Engineer: The surface our nanobody covers is a largely helical patch, edged by a loop, on a nucleoside 2-deoxyribosyltransferase from Bacillota.

The target sequence is MKKRKIYIAAPLFNEGERAFNERIDAILRDCGHETFLPQREGGCVADLPDMIEGMPKRKYLFKLDCAHMDWCDTLLFLFDGRVPDEGACFELGYCYARGKDCIGYKTDARSFIDGYDNVMLHGAPERVLHSEEELRDFFMAEDC

The starting nanobody is EVQLVESGGGLVQAGGSLRLSCVASGINLSNDIIAWYRQPPGNERDWVATILLSFTGYADSVKGRFTVSRDNAKNTLYLQMNSLEPEDTATYYCWDNDNDIWGQGTLVTVSS

Co-folded model of the target and the binder:
Amino acid sequence: MKKRKIYIAAPLFNEGERAFNERIDAILRDCGHETFLPQREGGCVADLPDMIEGMPKRKYLFKLDCAHMDWCDTLLFLFDGRVPDEGACFELGYCYARGKDCIGYKTDARSFIDGYDNVMLHGAPERVLHSEEELRDFFMAEDC
Amino acid sequence: EVQLVESGGGLVQAGGSLRLSCVASGINLSNDIIAWYRQPPGNERDWVATILLSFTGYADSVKGRFTVSRDNAKNTLYLQMNSLEPEDTATYYCWDNDNDIWGQGTLVTVSS
Repeated sequence: MKKRKIYIAAPLFNEGERAFNERIDAILRDCGHETFLPQREGGCVADLPDMIEGMPKRKYLFKLDCAHMDWCDTLLFLFDGRVPDEGACFELGYCYARGKDCIGYKTDARSFIDGYDNVMLHGAPERVLHSEEELRDFFMAEDC
Repeated sequence: EVQLVESGGGLVQAGGSLRLSCVASGINLSNDIIAWYRQPPGNERDWVATILLSFTGYADSVKGRFTVSRDNAKNTLYLQMNSLEPEDTATYYCWDNDNDIWGQGTLVTVSS
């Protein structure tokens, strides 16, 4: 099994979404992968100093996320949440353009039009997984 | 006239060390996301290391052996490569992510 470096791109608007993201992160780590989960690394932005190493904190955090997207070989885009996350959509586009493996995860039965989500979000991932069983099977099946 | 120029490549025996340099002109590297990539013969470019201010990240294959650093006064990025292995043989490139600019590359050959 080849160890992946996975950027988890997900909504984090509420406790439910953050807890869901932590569960997905734990599954990926249990499969033997290294992960970057922005909510774990960024904490509460309001508690950070206004300047970090001479850079405004929000600019610093944006660039740090970009550095982790360079680091990753895989972006996992979580559709589930109240709405798709604006930041996650940017991260999906960034990783798609950089040739990373883009994988979607969606258990929410809702769809936008004709049983599909927005064409940009549906088209960028090579594959969309729909259950924890599929998630484990996909990320454990790297041994060939 | 924006460019990145790598240097310091060459032939080295396994277990040896090299220090690569990437000198920028026409741009200031101080706050940019800068990375080292390498392209082994007949393969695609692989990410090696990234630096942003004090943050550094490394590919698993080089962690503990390679160190990326920056000298802002010289507008220069370095890659210190220790305990070199034949598998480290590649052309090494520096890349400014912020400006999407690549250097020309410097060849590193590690003999057994």

How do they meet?

Analyst: The binder's CDR2 lies against target Y60, L64, A67 and H68 and the loop carrying E53 and M55. CDR1 touches target M55, K63, C66 and A67, while CDR3 reaches K63, D70, Y94 and R98. Nanobody numbering is sequential. All structures and outcomes here are computed, not measured. Each mutant carries a substitution in the binder and is compared with the reference, the best design so far.

Engineer: Is N31→E, in CDR1, bad news for binding?

Analyst: No, the prediction is neutral. Like the asparagine, glutamate touches target M55 and hydrogen-bonds to K63 through its backbone. It adds a salt bridge to target K59, but that brings no clear gain, so N31 stays.

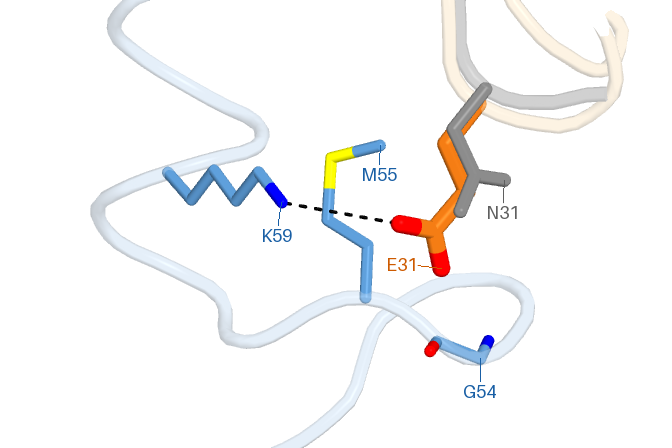
N31→E near target G54, M55 and K59, with the old side chain gray, the new one orange and target residues blue. In every panel, a dashed line is a polar contact in that particular model; a bond that most other predictions lack is treated as absent in the text.

Engineer: Might the L52→Q mutant, in CDR2, be expected to bind more poorly?

Analyst: Yes, far poorer binding is expected. Leucine rests against target K63 and L64, whereas the mutant cannot be placed reliably on the target. A polar amide probably suits that greasy spot badly.

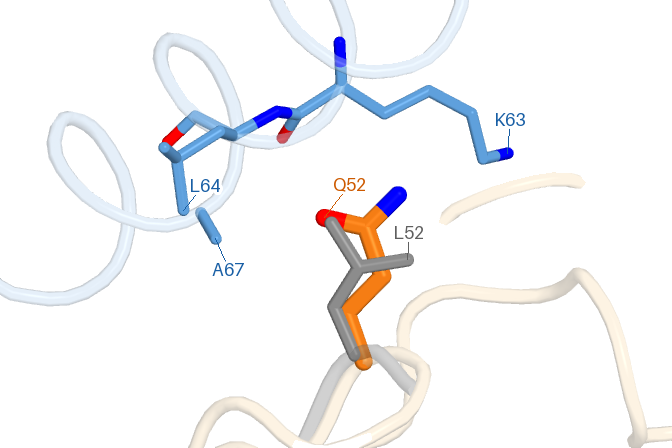
L52→Q laid onto the earlier design's pose, with target K63, L64 and A67.

Engineer: How does D32→I, in CDR1, compare with the reference in affinity?

Analyst: It falls short in the prediction. Either residue only grazes target K63, but binder N31 loses its backbone bond to K63 and binder F55 loses contact with target A67. The aspartate may help shape its loop.

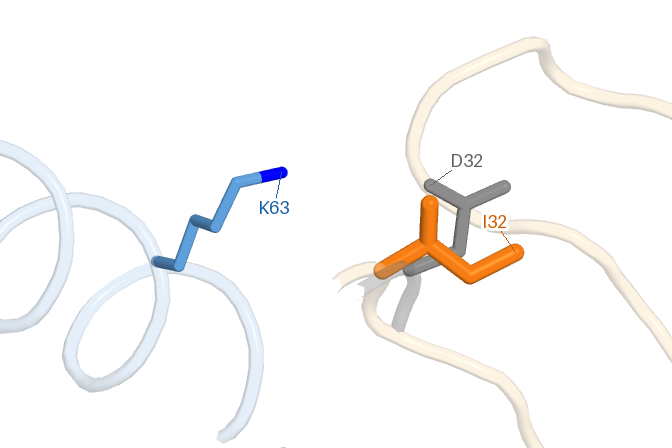
D32→I beside target K63.

Engineer: Would N31→D likely compromise the binder's hold?

Analyst: Unlikely; the predicted hold stays about the same. The contact with target M55 and backbone bond to K63 persist. Elsewhere, binder D60 gains a salt bridge to target K3, without evident benefit. The reference stands.

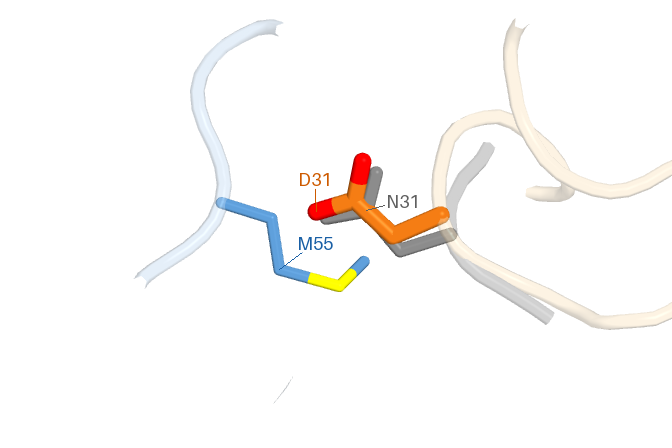
N31→D beside target M55.

Engineer: Does the N31→Q mutant bind more tightly than the reference?

Analyst: No, about as tightly, by the prediction. Glutamine keeps the asparagine's contacts and adds a hydrogen bond to the backbone of target G54. Bonds that compete with water often yield little, which may apply here.

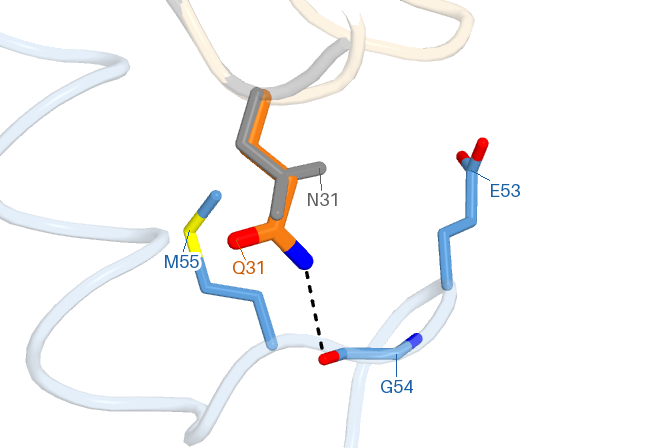
N31→Q with target E53, G54 and M55.

Engineer: Is I33→D, in CDR1, bad news?

Analyst: Yes, predicted binding suffers. Isoleucine nestles against target K63, C66 and A67. Aspartate gives that up and puts a negative charge near target D70, so lost packing and repulsion probably both contribute.

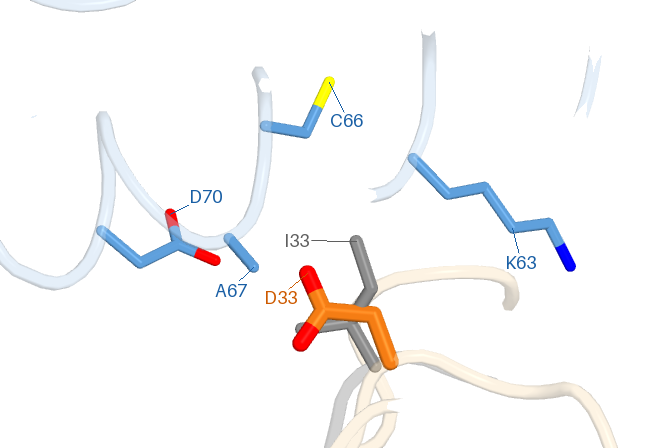
I33→D with target K63, C66, A67 and D70.

Engineer: Might S54→A, in CDR2, weaken binding?

Analyst: Yes, weaker binding is expected. Serine hydrogen-bonds to target E53 through both side chain and backbone. Alanine lacks the hydroxyl and merely brushes E53, suggesting that this polar attachment matters.

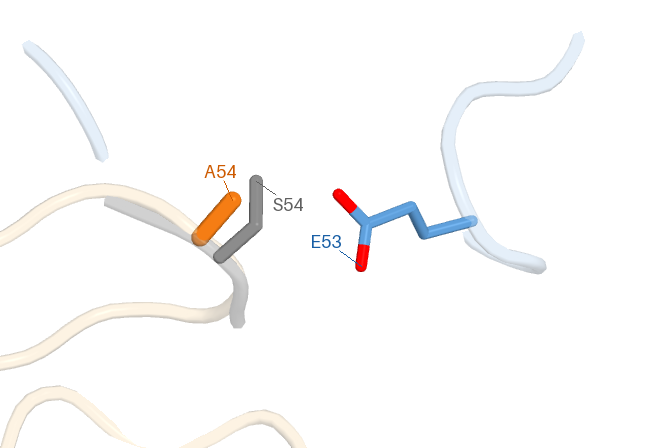
S54→A beside target E53.

Engineer: Where does N97→Y, in CDR3, stand against the reference?

Analyst: Far below it in predicted affinity. Asparagine hydrogen-bonds to target D70 and Y94; with tyrosine, no dependable binding arrangement emerges. The ring may be too bulky for this polar site.

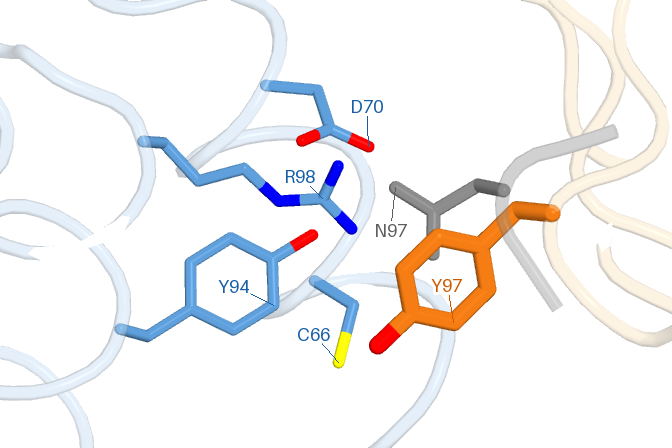
N97→Y with target C66, D70, Y94 and R98.

Engineer: Would D32→W loosen the hold?

Analyst: Yes, the predicted hold is much weaker. The mutant has no trustworthy placement, and the aspartate's faint contact with target K63 does not explain that. As with isoleucine, a hydrophobic replacement may disturb CDR1.

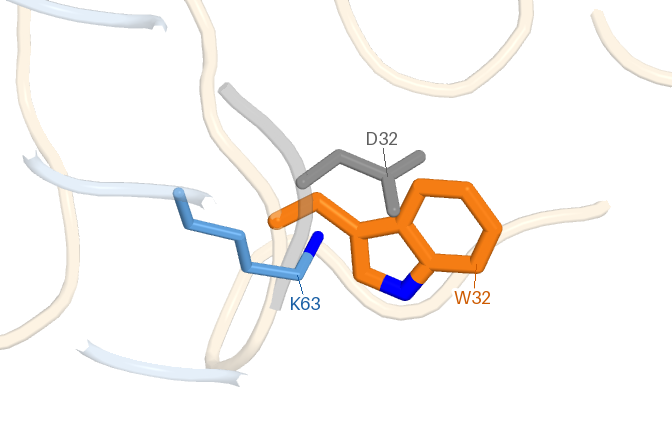
D32→W beside target K63.

Engineer: Does F55→W, in CDR2, give tighter binding than the reference?

Analyst: Yes, it is predicted to bind more tightly. Tryptophan lies against target L64, A67 and H68, as phenylalanine does, and its larger ring probably covers them better. Binder L52 also gains contact with target Y60, and binder D60 pairs with target K3. This mutant becomes the reference.

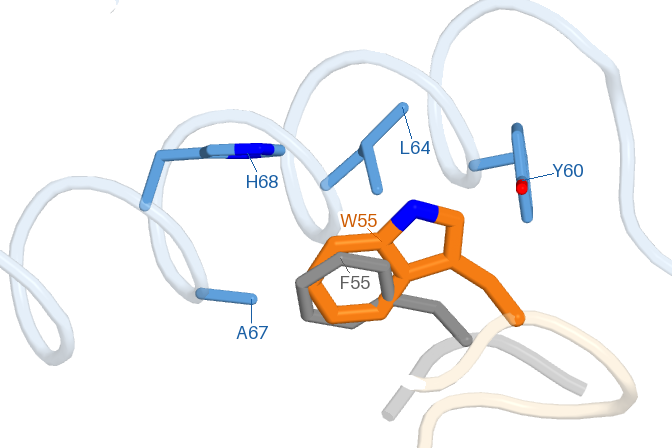
F55→W with target Y60, L64, A67 and H68.

Engineer: With W55 in place, is N31→E bad news?

Analyst: No, the predicted effect is neutral here too. Glutamate keeps the contacts with target M55 and K63 and again forms a salt bridge to K59, to no clear advantage. N31 stays.

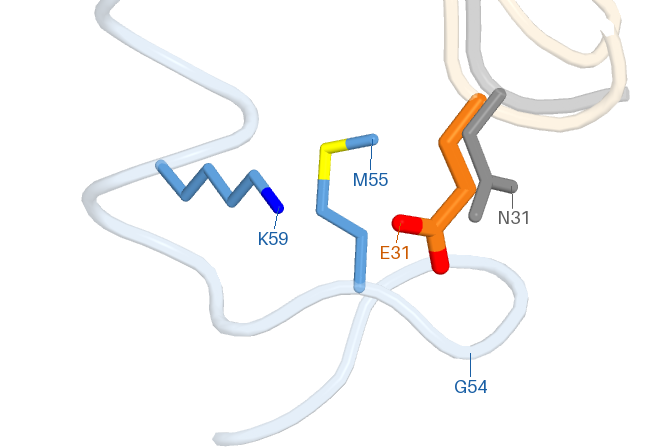
N31→E with target G54, M55 and K59.

Engineer: Might the S54→D mutant bind more poorly?

Analyst: Yes, poorer binding is expected. The serine's hydrogen bonds to target E53 give way to neighboring negative charges, which presumably repel. Binder D60 also loses its salt bridge to target K3.

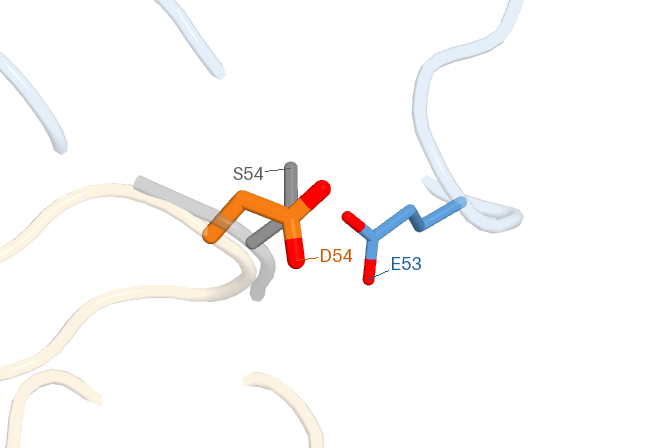
S54→D beside target E53.

Engineer: How does L53→D, in CDR2, compare with the reference?

Analyst: Its predicted affinity falls far short. Leucine fits against target E53, M55 and Y60, while the mutant's position is left uncertain. Aspartate would bring a charge into a largely nonpolar nook beside a glutamate, a plausible reason.

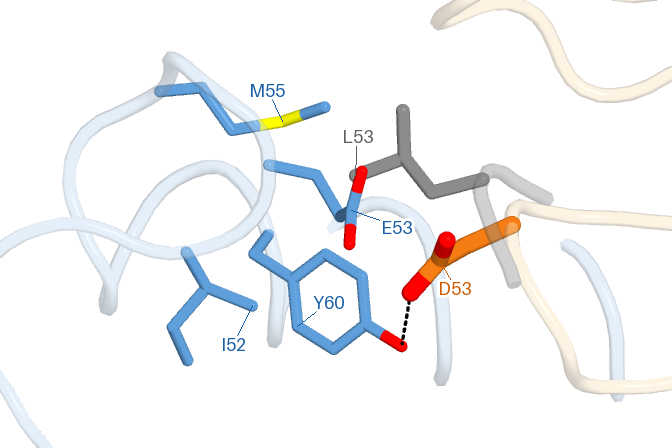
L53→D with target I52, E53, M55 and Y60.

Engineer: Would G57→K, in CDR2, compromise the hold?

Analyst: Unlikely; the hold is predicted to tighten. Glycine makes no consistent contact, whereas lysine lays its long chain against target H68 and W71 and forms a salt bridge with E34. Both its hydrocarbon stem and its charged tip seem useful. It joins W55 in the reference.

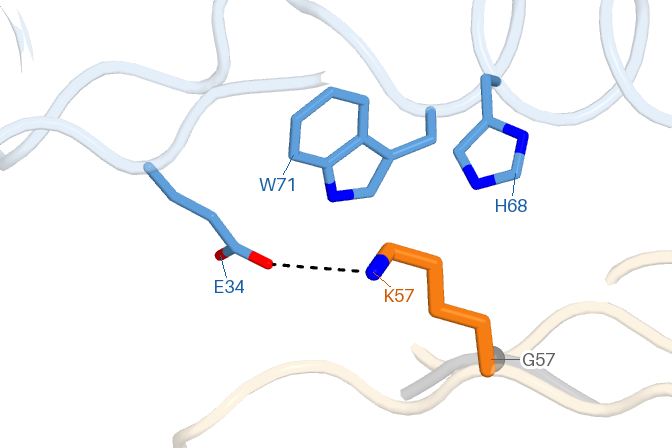
G57→K with target E34, H68 and W71.

Engineer: Does the N97→S mutant bind more tightly than that reference?

Analyst: Yes, more tightly in the prediction. Serine keeps a hydrogen bond to target D70, gives up the one to Y94, and bonds to R98 through side chain and backbone. A smaller polar residue may let CDR3 settle better, which also fits the tyrosine result. S97 is carried forward.

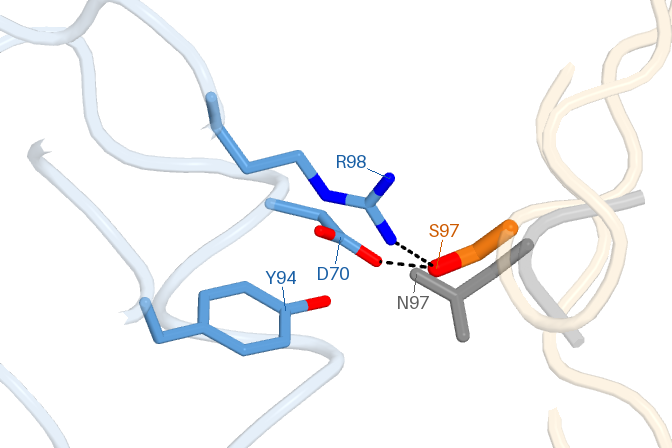
N97→S with target D70, Y94 and R98.

Engineer: Is N31→K bad news for binding?

Analyst: No, the prediction is neutral. Lysine retains the contacts with target M55 and K63 and adds a hydrogen bond to the G54 backbone. Every residue tried here keeps the backbone bond to K63, which may explain the tolerance. N31 stays.

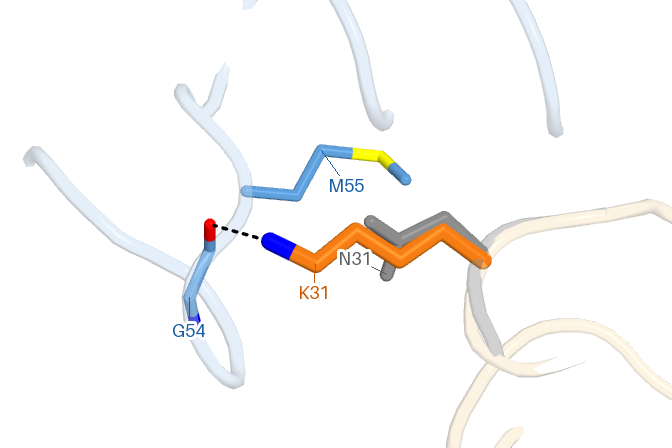
N31→K with target G54 and M55.

Engineer: Might S54→R be expected to bind more poorly?

Analyst: No; predicted binding is similar. Arginine keeps the backbone bond to target E53, leans against it and replaces the hydroxyl's bond with a salt bridge. Unlike alanine or aspartate, it can donate side-chain hydrogen bonds, which seems to be what counts. S54 stays.

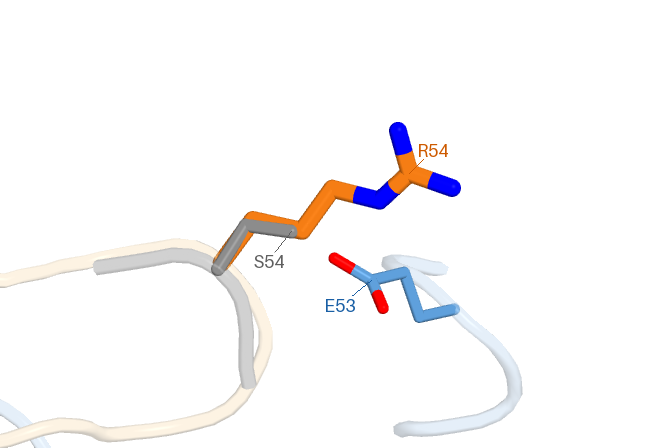
S54→R beside target E53.

Engineer: Which design is best overall?

Analyst: The one combining F55→W, G57→K and N97→S. It is predicted to bind far better than the start, with a confidently modelled interface.

Its sequence is EVQLVESGGGLVQAGGSLRLSCVASGINLSNDIIAWYRQPPGNERDWVATILLSWTKYADSVKGRFTVSRDNAKNTLYLQMNSLEPEDTATYYCWDSDNDIWGQGTLVTVSS

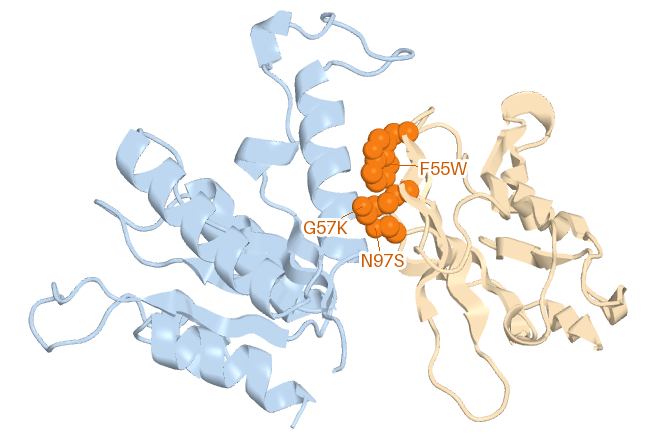
The final complex, with the target pale blue, the binder pale orange and side chains that differ from the start as orange spheres.

Engineer: So what does this target want from a binder?

Analyst: The predictions favor a hydrophobic center: binder I33, L52 and L53 against the surface running from target M55 through Y60 to A67, and a large aromatic at binder 55 over target L64, A67 and H68. Around it they favor matched polar partners: a hydrogen-bond donor at 54 for target E53, lysine at 57 for target E34, H68 and W71, and a small polar residue at 97 for target D70 and R98. Binder W47, W95 and D98 also contact target W71, R98 and K63 respectively, though no mutant tests them.

Binder position 31 accepts polar residues of either charge without predicted gain. The predictions argue against polar replacements in the hydrophobic center, acids facing target E53 or D70, alanine at binder 54, a bulky ring at 97, and hydrophobic replacements for binder D32, even though it scarcely meets the target.